# Editing a minibinder against a Rhodococcus Wbl protein

The target is a 4Fe-4S Wbl-type domain-containing protein from Rhodococcus.

Target sequence: MTARRSAPTVLPCSIDPQSWDIDEGSYRAGRDAQRECFQCPRLAACRAEVAKMIAAGDPPQSTIWAGVAYRHDGTAVATDRELRVYYSRVEGQRAIERGSAA

Starting binder sequence: NIIKLIIKIIILIEFFNRLNASGSITFSELEILLSIGNELYNQLQEMLSYIKKNSGDGKESEEDIKILEEAQEALEEVMIKIIILLIKEDQ

Backbone model:
């Protein structure tokens, strides 16, 4: 169990966490998740939390935090072009795995 | 109105690009730019929602929606850049 900082409000990322997982989602789902973060009243708090995680040597991995996508190695995806490339690889790999059955 | 909002978004983006290129943008400047960006983003979402809800006709509304959605993507890209910089400065 994790008490997520005792937040009083249920956040969209808590309701549909799969959309914030960039290794499991799609480009469109990821952009929609970023857009939810941009409109979230907790954006500044999430930003501060990410800064703490990075300072502790534990950056976000394979997820979107505070509107920013982070790769498996914890590096931020700074541009839409890089984000599209990332999702193209992930979606392609999943399609190969589904189609191979072997 | 749509044109006025788009001009404000363009001005914000150009101002951020100029400050960022200078290499000396401060945490306070980043916070101010993000606050302005967030306000414009909320106005943009309200306008899109209004047009989509009150549009009975496809053609003129569709062009307005397309223009606003293009502005949204440009603003989102700048907001992401600002957020990344703020996170770096907050470490």
């Amino acid at each position: 169990m994790t008490a997520r900082r005792s937040a009083p409000t249920v956040l969209p990322c808590s309701i549909d966490p799969q959309s914030w997982d960039i290794d499991e989602g799609s480009y469109r789902a990821g952009r929609d998740a970023q857009r939810e973060c941009f409109q979230c009243p907790r954006l500044a708090a999430c930003r501060a939390e990410v800064a703490k995680m990075i300072a502790a040597g534990d950056p976000p991995q394979s997820t979107i935090w505070a509107g920013v996508a982070y790769r498996h190695d914890g590096t931020a995806v700074a541009t839409d072009r890089e984000l599209r490339v990332y999702y193209s690889r992930v979606e392609g790999q999943r399609a190969i795995e589904r189609g191979s059955a072997a | 109105n749509i044109i006025k909002l788009i001009i404000k978004i363009i001005i914000l983006i150009e101002f951020f690009n100029r400050l960022n290129a200078s290499g000396s943008i401060t945490f306070s400047e980043l916070e101010i730019l993000l606050s302005i960006g967030n306000e414009l983003y909320n106005q943009l979402q309200e306008m899109l929602s209004y047009i989509k809800k009150n549009s009975g006709d496809g053609k003129e509304s569709e062009e307005d929606i397309k223009i606003l959605e293009e502005a949204q993507e440009a603003l989102e890209e700048v907001m992401i850049k600002i957020i990344i910089l703020l996170i770096k400065e907050d470490q």

Every structure here is a prediction, and every outcome comes from scoring those predicted interfaces, not from measurement.

## Around the target's Arg47

The first design changed Leu34 to Tyr in the binder's second helix and ranked about level with the starting sequence. Leucine had rested against the target's Arg47, whereas tyrosine lay against the target's Leu43. One contact replaced another, and the edit was not kept.

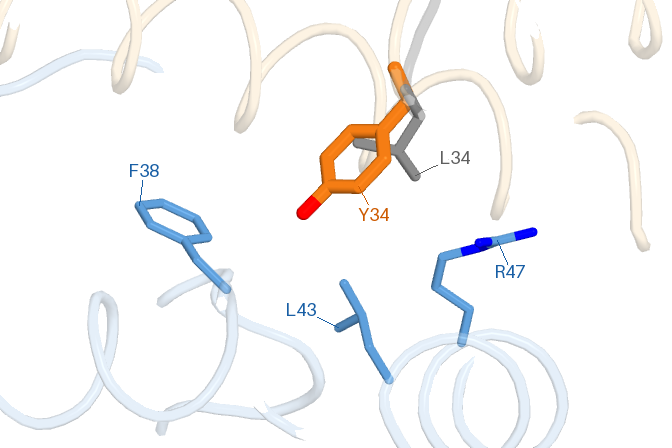
Binder Leu34 to Tyr near the target's Phe38, Leu43 and Arg47, with the old side chain gray, the new one orange and target residues blue. Here and below, any dashes link polar atoms that lie close in one sampled model; only those that persist from model to model count as bonds in the text.

Ile87 to Val, in the binder's third helix, ranked higher. Valine kept isoleucine's contacts with the target's Arg47, Val50 and Ala51 and added Ile54, which the binder's Gln91 no longer touched. The smaller branched side chain may have settled more easily onto this largely nonpolar stretch of helix. This design became the parent sequence, the base for further edits.

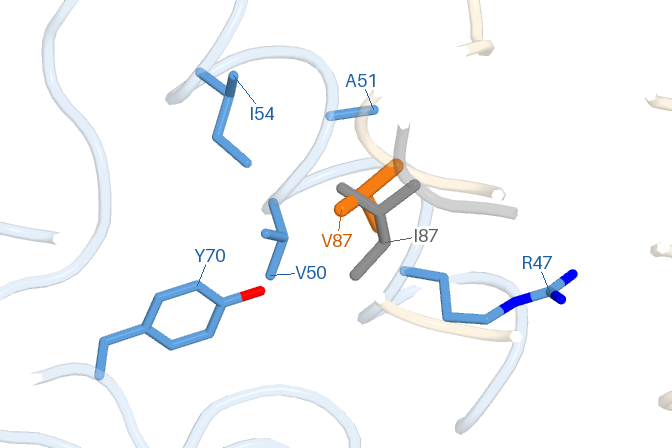
Binder Ile87 to Val beside the target's Arg47, Val50, Ala51 and Ile54.

## The arginine pair and the middle of the interface

Changing the binder's Glu76 to Ala brought a predicted loss. From the third helix, glutamate had formed salt bridges with the target's Arg31 and Arg35 and leaned on its Phe38. Alanine only grazed Arg31 and Phe38. With neither charge nor reach, it probably left the arginine pair short of a partner.

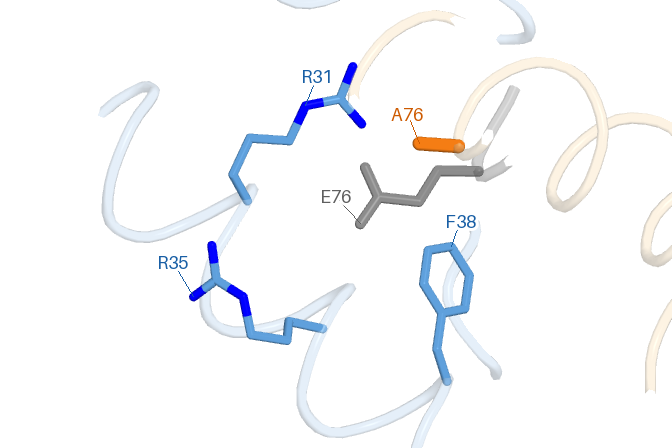
Binder Glu76 to Ala facing the target's Arg31, Arg35 and Phe38.

The next design combined Leu34 to Val with Ile83 to Val and ranked far lower than the parent sequence. The binder's Val34 hardly reached the target's Leu43 and Arg47, while Val83, in the third helix, still met the target's Arg47 and Val68. Shortening two nonpolar side chains may have loosened the fit, but the loss cannot be assigned to either alone.

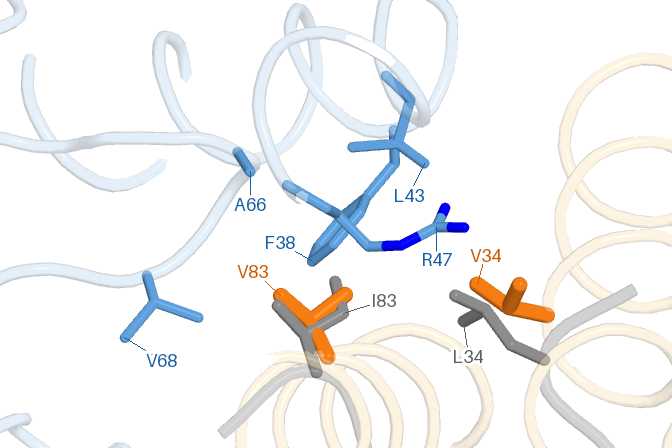
Binder Leu34 to Val and Ile83 to Val among the target's Phe38, Leu43, Arg47 and Val68.

Ala21 to Asp together with Gln45 to Arg left the ranking essentially unchanged. Binder position 21, in the first helix, had no lasting contact with the target either way. In the second helix, Arg45 kept glutamine's contact with the target's Gln39 and added a hydrogen bond to it, though the binder's Tyr41 lost touch with that residue. Neither edit was retained.

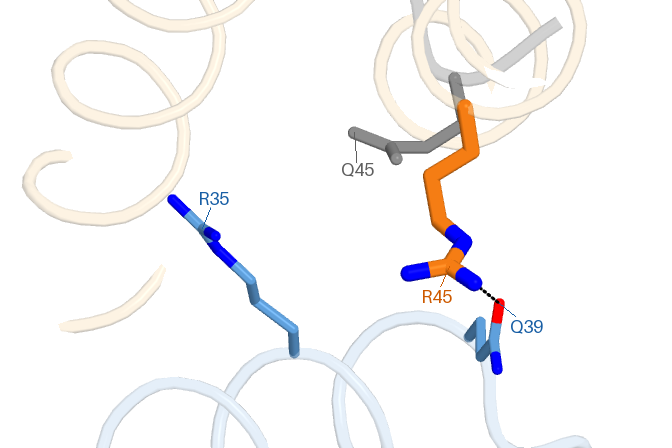
Binder Gln45 to Arg near the target's Arg35 and Gln39.

With Ile83 to Pro, the design was inferior by the score. Proline still touched the target's Arg47 and Val68, but one turn along, the binder's Val87 came away from the target's Arg47 and Val50. Proline cannot donate the backbone hydrogen bond a helix relies on, so it may have disturbed this part of the third helix.

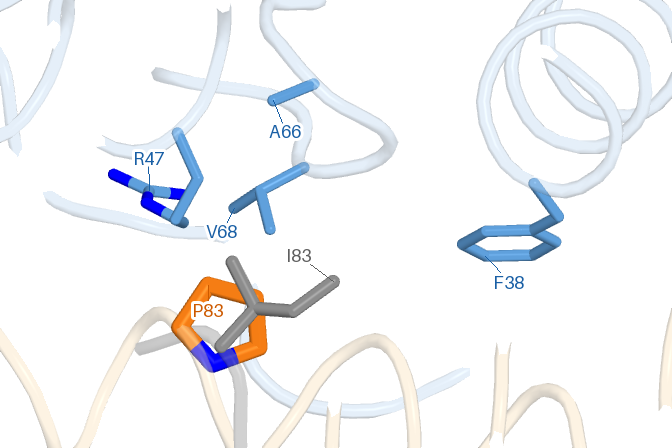
Binder Ile83 to Pro beside the target's Phe38, Arg47 and Val68.

A design pairing Glu76 to Ile with Glu77 to Phe ranked lower. Ile76 stayed against the target's Arg35 and Phe38 but could form no salt bridges. Phe77 kept the old contact with the target's Thr79 and spread onto its Arg31 and Asp80. Farther off, the binder's Glu31 lost its salt bridge to the target's Arg47. The missing charge pairs may have outweighed the added surface, although the edits' separate effects are unknown.

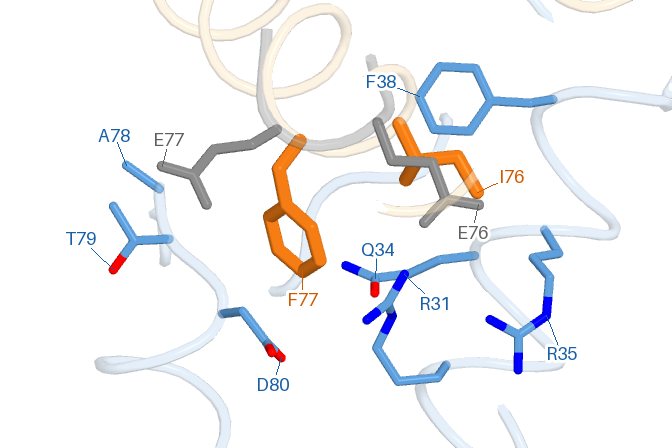
Binder Glu76 to Ile and Glu77 to Phe with the target's Arg31, Arg35, Phe38, Thr79 and Asp80.

Glu73 to Leu made no real difference to the ranking. Both side chains, a turn before the binder's Glu76, only skimmed the target's Arg31 and Arg35. The charge at this peripheral position appeared dispensable, and the parent sequence stood.

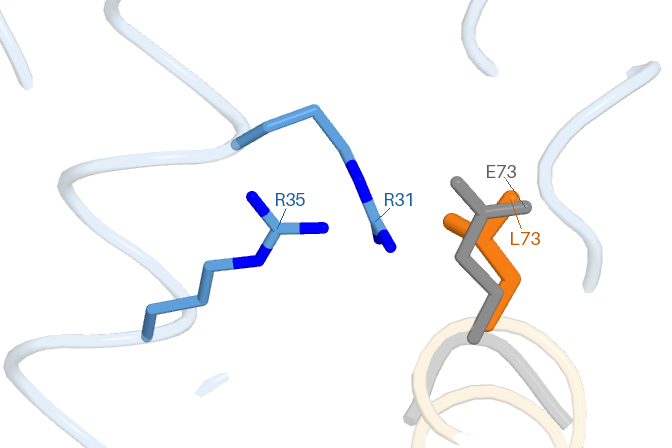
Binder Glu73 to Leu near the target's Arg31 and Arg35.

Glu76 to Met was a predicted loss. Methionine was long enough to lie against the target's Arg31, Arg35 and Phe38, but it had no charge to offer. The binder's Glu73 took over the salt bridges to both arginines, while also coming close to the target's similarly charged Asp80. Reach alone did not seem to be enough at position 76.

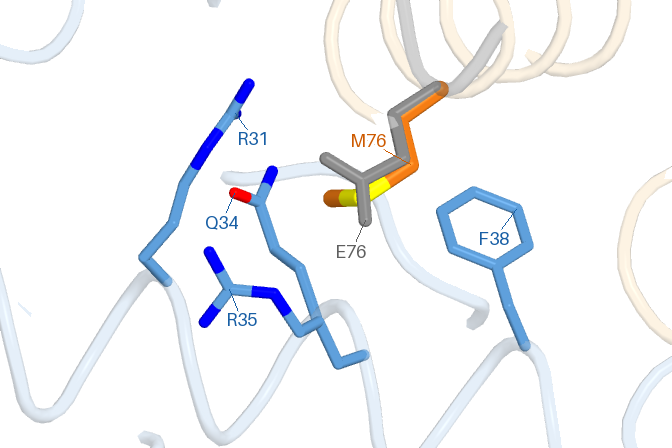
Binder Glu76 to Met facing the target's Arg31, Arg35 and Phe38.

## Phe38 and the neighboring nonpolar surface

Ile80 to Tyr, in the binder's third helix, was far inferior by the score. Isoleucine had nestled among the target's Phe38, Val68 and Ala78. Tyrosine kept Ala78 but left the other two, reaching the target's Gln34, Thr79 and Asp80 and hydrogen bonding to the backbone of its Val77. The ring was probably too bulky for the original spot, and its new polar contacts did not compensate.

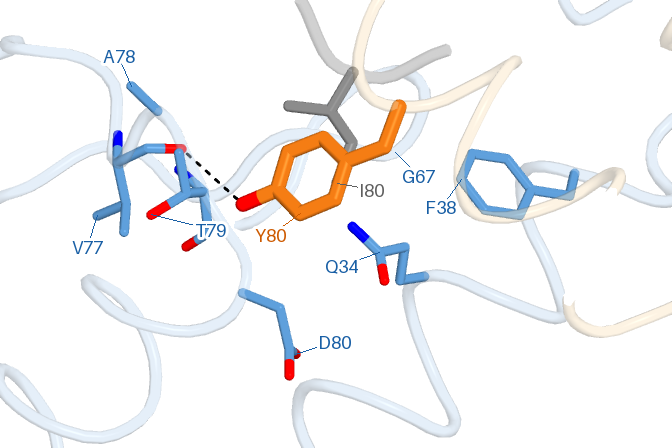
Binder Ile80 to Tyr among the target's Gln34, Phe38, Val77, Ala78, Thr79 and Asp80.

The design carrying Leu34 to Arg ranked far lower. Where leucine had rested on the target's Arg47, arginine touched the target's Leu43 and brought its own positive charge close to Arg47. Tyrosine had made a similar shift without penalty, which points to charge repulsion as the likely cause.

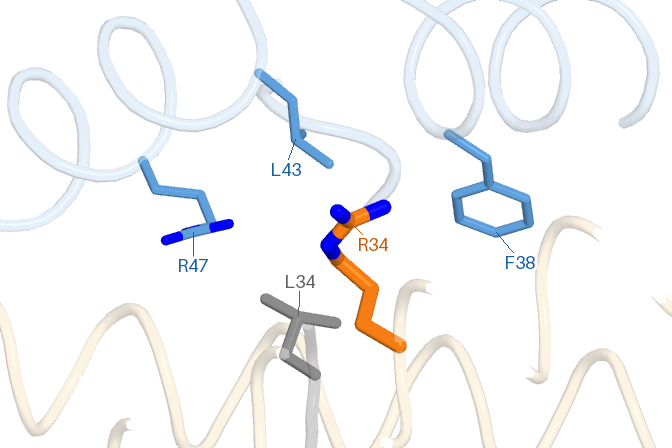
Binder Leu34 to Arg near the target's Leu43 and Arg47.

Asn38 to Gln, in the binder's second helix, gave a predicted gain. Asparagine had only brushed the target's Phe38 and Leu43. Glutamine, one carbon longer, hydrogen bonded to the backbone of the target's Phe38 and Cys40 and settled against Leu43. The extra length apparently brought the amide within bonding range. The binder's Asp90 also gained a salt bridge to the target's Arg47. This design became the new parent sequence.

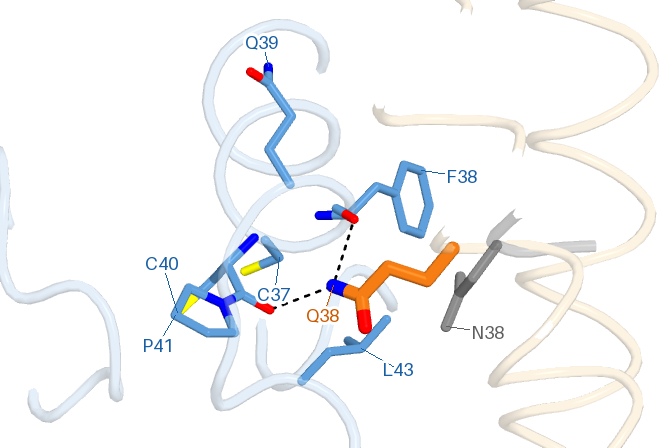
Binder Asn38 to Gln beside the target's Phe38, Cys40 and Leu43.

## The flanks of the interface

Val87 to Glu ranked below this parent sequence. Glutamate abandoned valine's contacts with the target's Arg47, Val50 and Ala51, lying instead against the target's Ile54 and Tyr70 and hydrogen bonding to the tyrosine. A charged group seemed a poor substitute for compact nonpolar contact here.

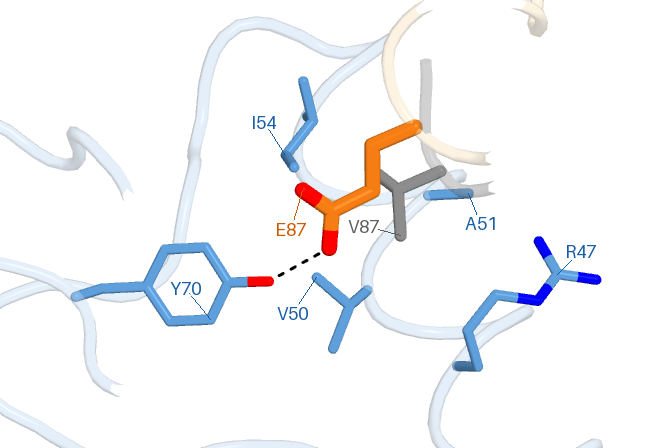
Binder Val87 to Glu with the target's Arg47, Val50, Ala51, Ile54 and Tyr70.

After Glu73 to Asp, the ranking held steady. Aspartate formed a salt bridge with the target's Arg35, which glutamate had scarcely reached. Like the earlier leucine, it suggested that this position mattered little, and it was not carried forward.

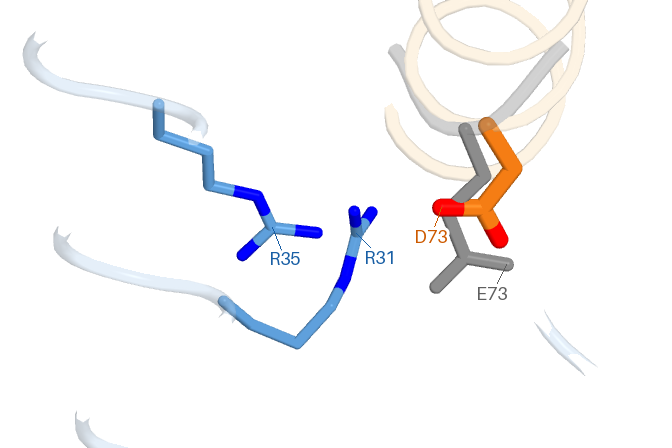
Binder Glu73 to Asp near the target's Arg31 and Arg35.

Glu76 to Arg ranked about the same as the parent sequence and was not kept. Both original salt bridges disappeared, and the new charge sat near the target's Arg31. However, arginine still touched the target's Phe38, formed a salt bridge with its Asp80 and hydrogen bonded to its Gln34, while the binder's Glu73 paired with Arg31. These new partners may explain why reversing the charge was tolerated when uncharged replacements fared worse.

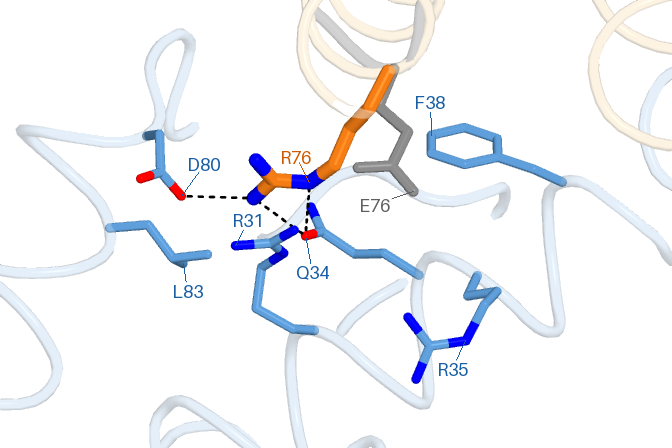
Binder Glu76 to Arg among the target's Arg31, Gln34, Arg35, Phe38 and Asp80.

Asn42 to Ile combined with Gln72 to Arg was superior by the score, and both edits were kept. In the second helix, Ile42 rested on the target's Gln39, which asparagine had only grazed, while the binder's Gln45 lost that contact. In the third, Arg72 lay against the target's Arg35, closer than glutamine had, despite their like charges. Fuller contact may have helped, but neither edit can be credited alone, and the contacts do not explain why the neighboring positive charges were tolerated.

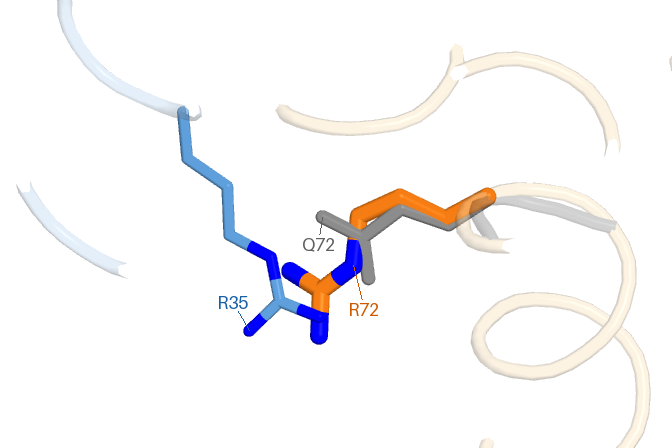
Binder Gln72 to Arg beside the target's Arg35.

## The whole interface

That design was the best overall. Carrying Asn38 to Gln, Asn42 to Ile, Gln72 to Arg and Ile87 to Val, it ranked far higher than the starting sequence, with a confidently predicted interface.

Final binder sequence: NIIKLIIKIIILIEFFNRLNASGSITFSELEILLSIGQELYIQLQEMLSYIKKNSGDGKESEEDIKILEEAREALEEVMIKIIILLVKEDQ

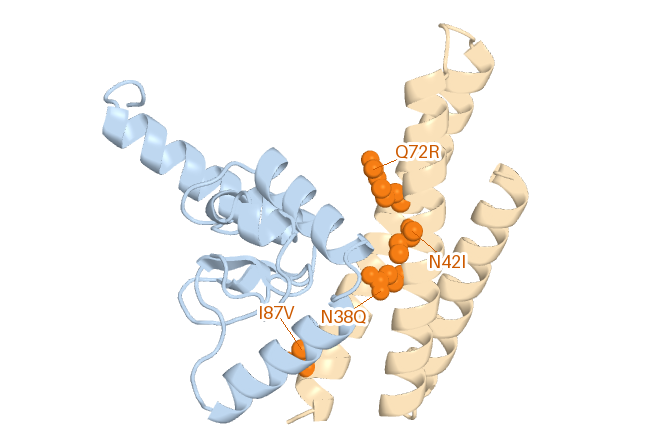
The final complex, with the target pale blue, the binder pale orange and side chains that differ from the start as orange spheres.

The predictions favor a nonpolar stripe along the binder's third helix: Ile80 against the target's Phe38 and Ala78, Ile83 against its Arg47 and Val68, and a compact Val87 against its Arg47 and Val50. The binder's Met79, Ile84, Leu86 and Tyr41 extend the contact surface, though they were never varied.

Around that stripe, the predictions favor glutamine at binder position 38 to reach the target's backbone, and leucine or tyrosine at 34. Position 76 appears to need a long, charged side chain that can find a partner, such as glutamate facing the target's Arg31 and Arg35. The binder's Glu31 and Asp90 pair with the target's Arg47. Ile42 and Arg72 are supported only together, and position 73 is permissive.

The modelled results argue against arginine at binder position 34, tyrosine at 80, proline at 83, glutamate at 87, a nonpolar residue at 76, and shortening both 34 and 83 to valine.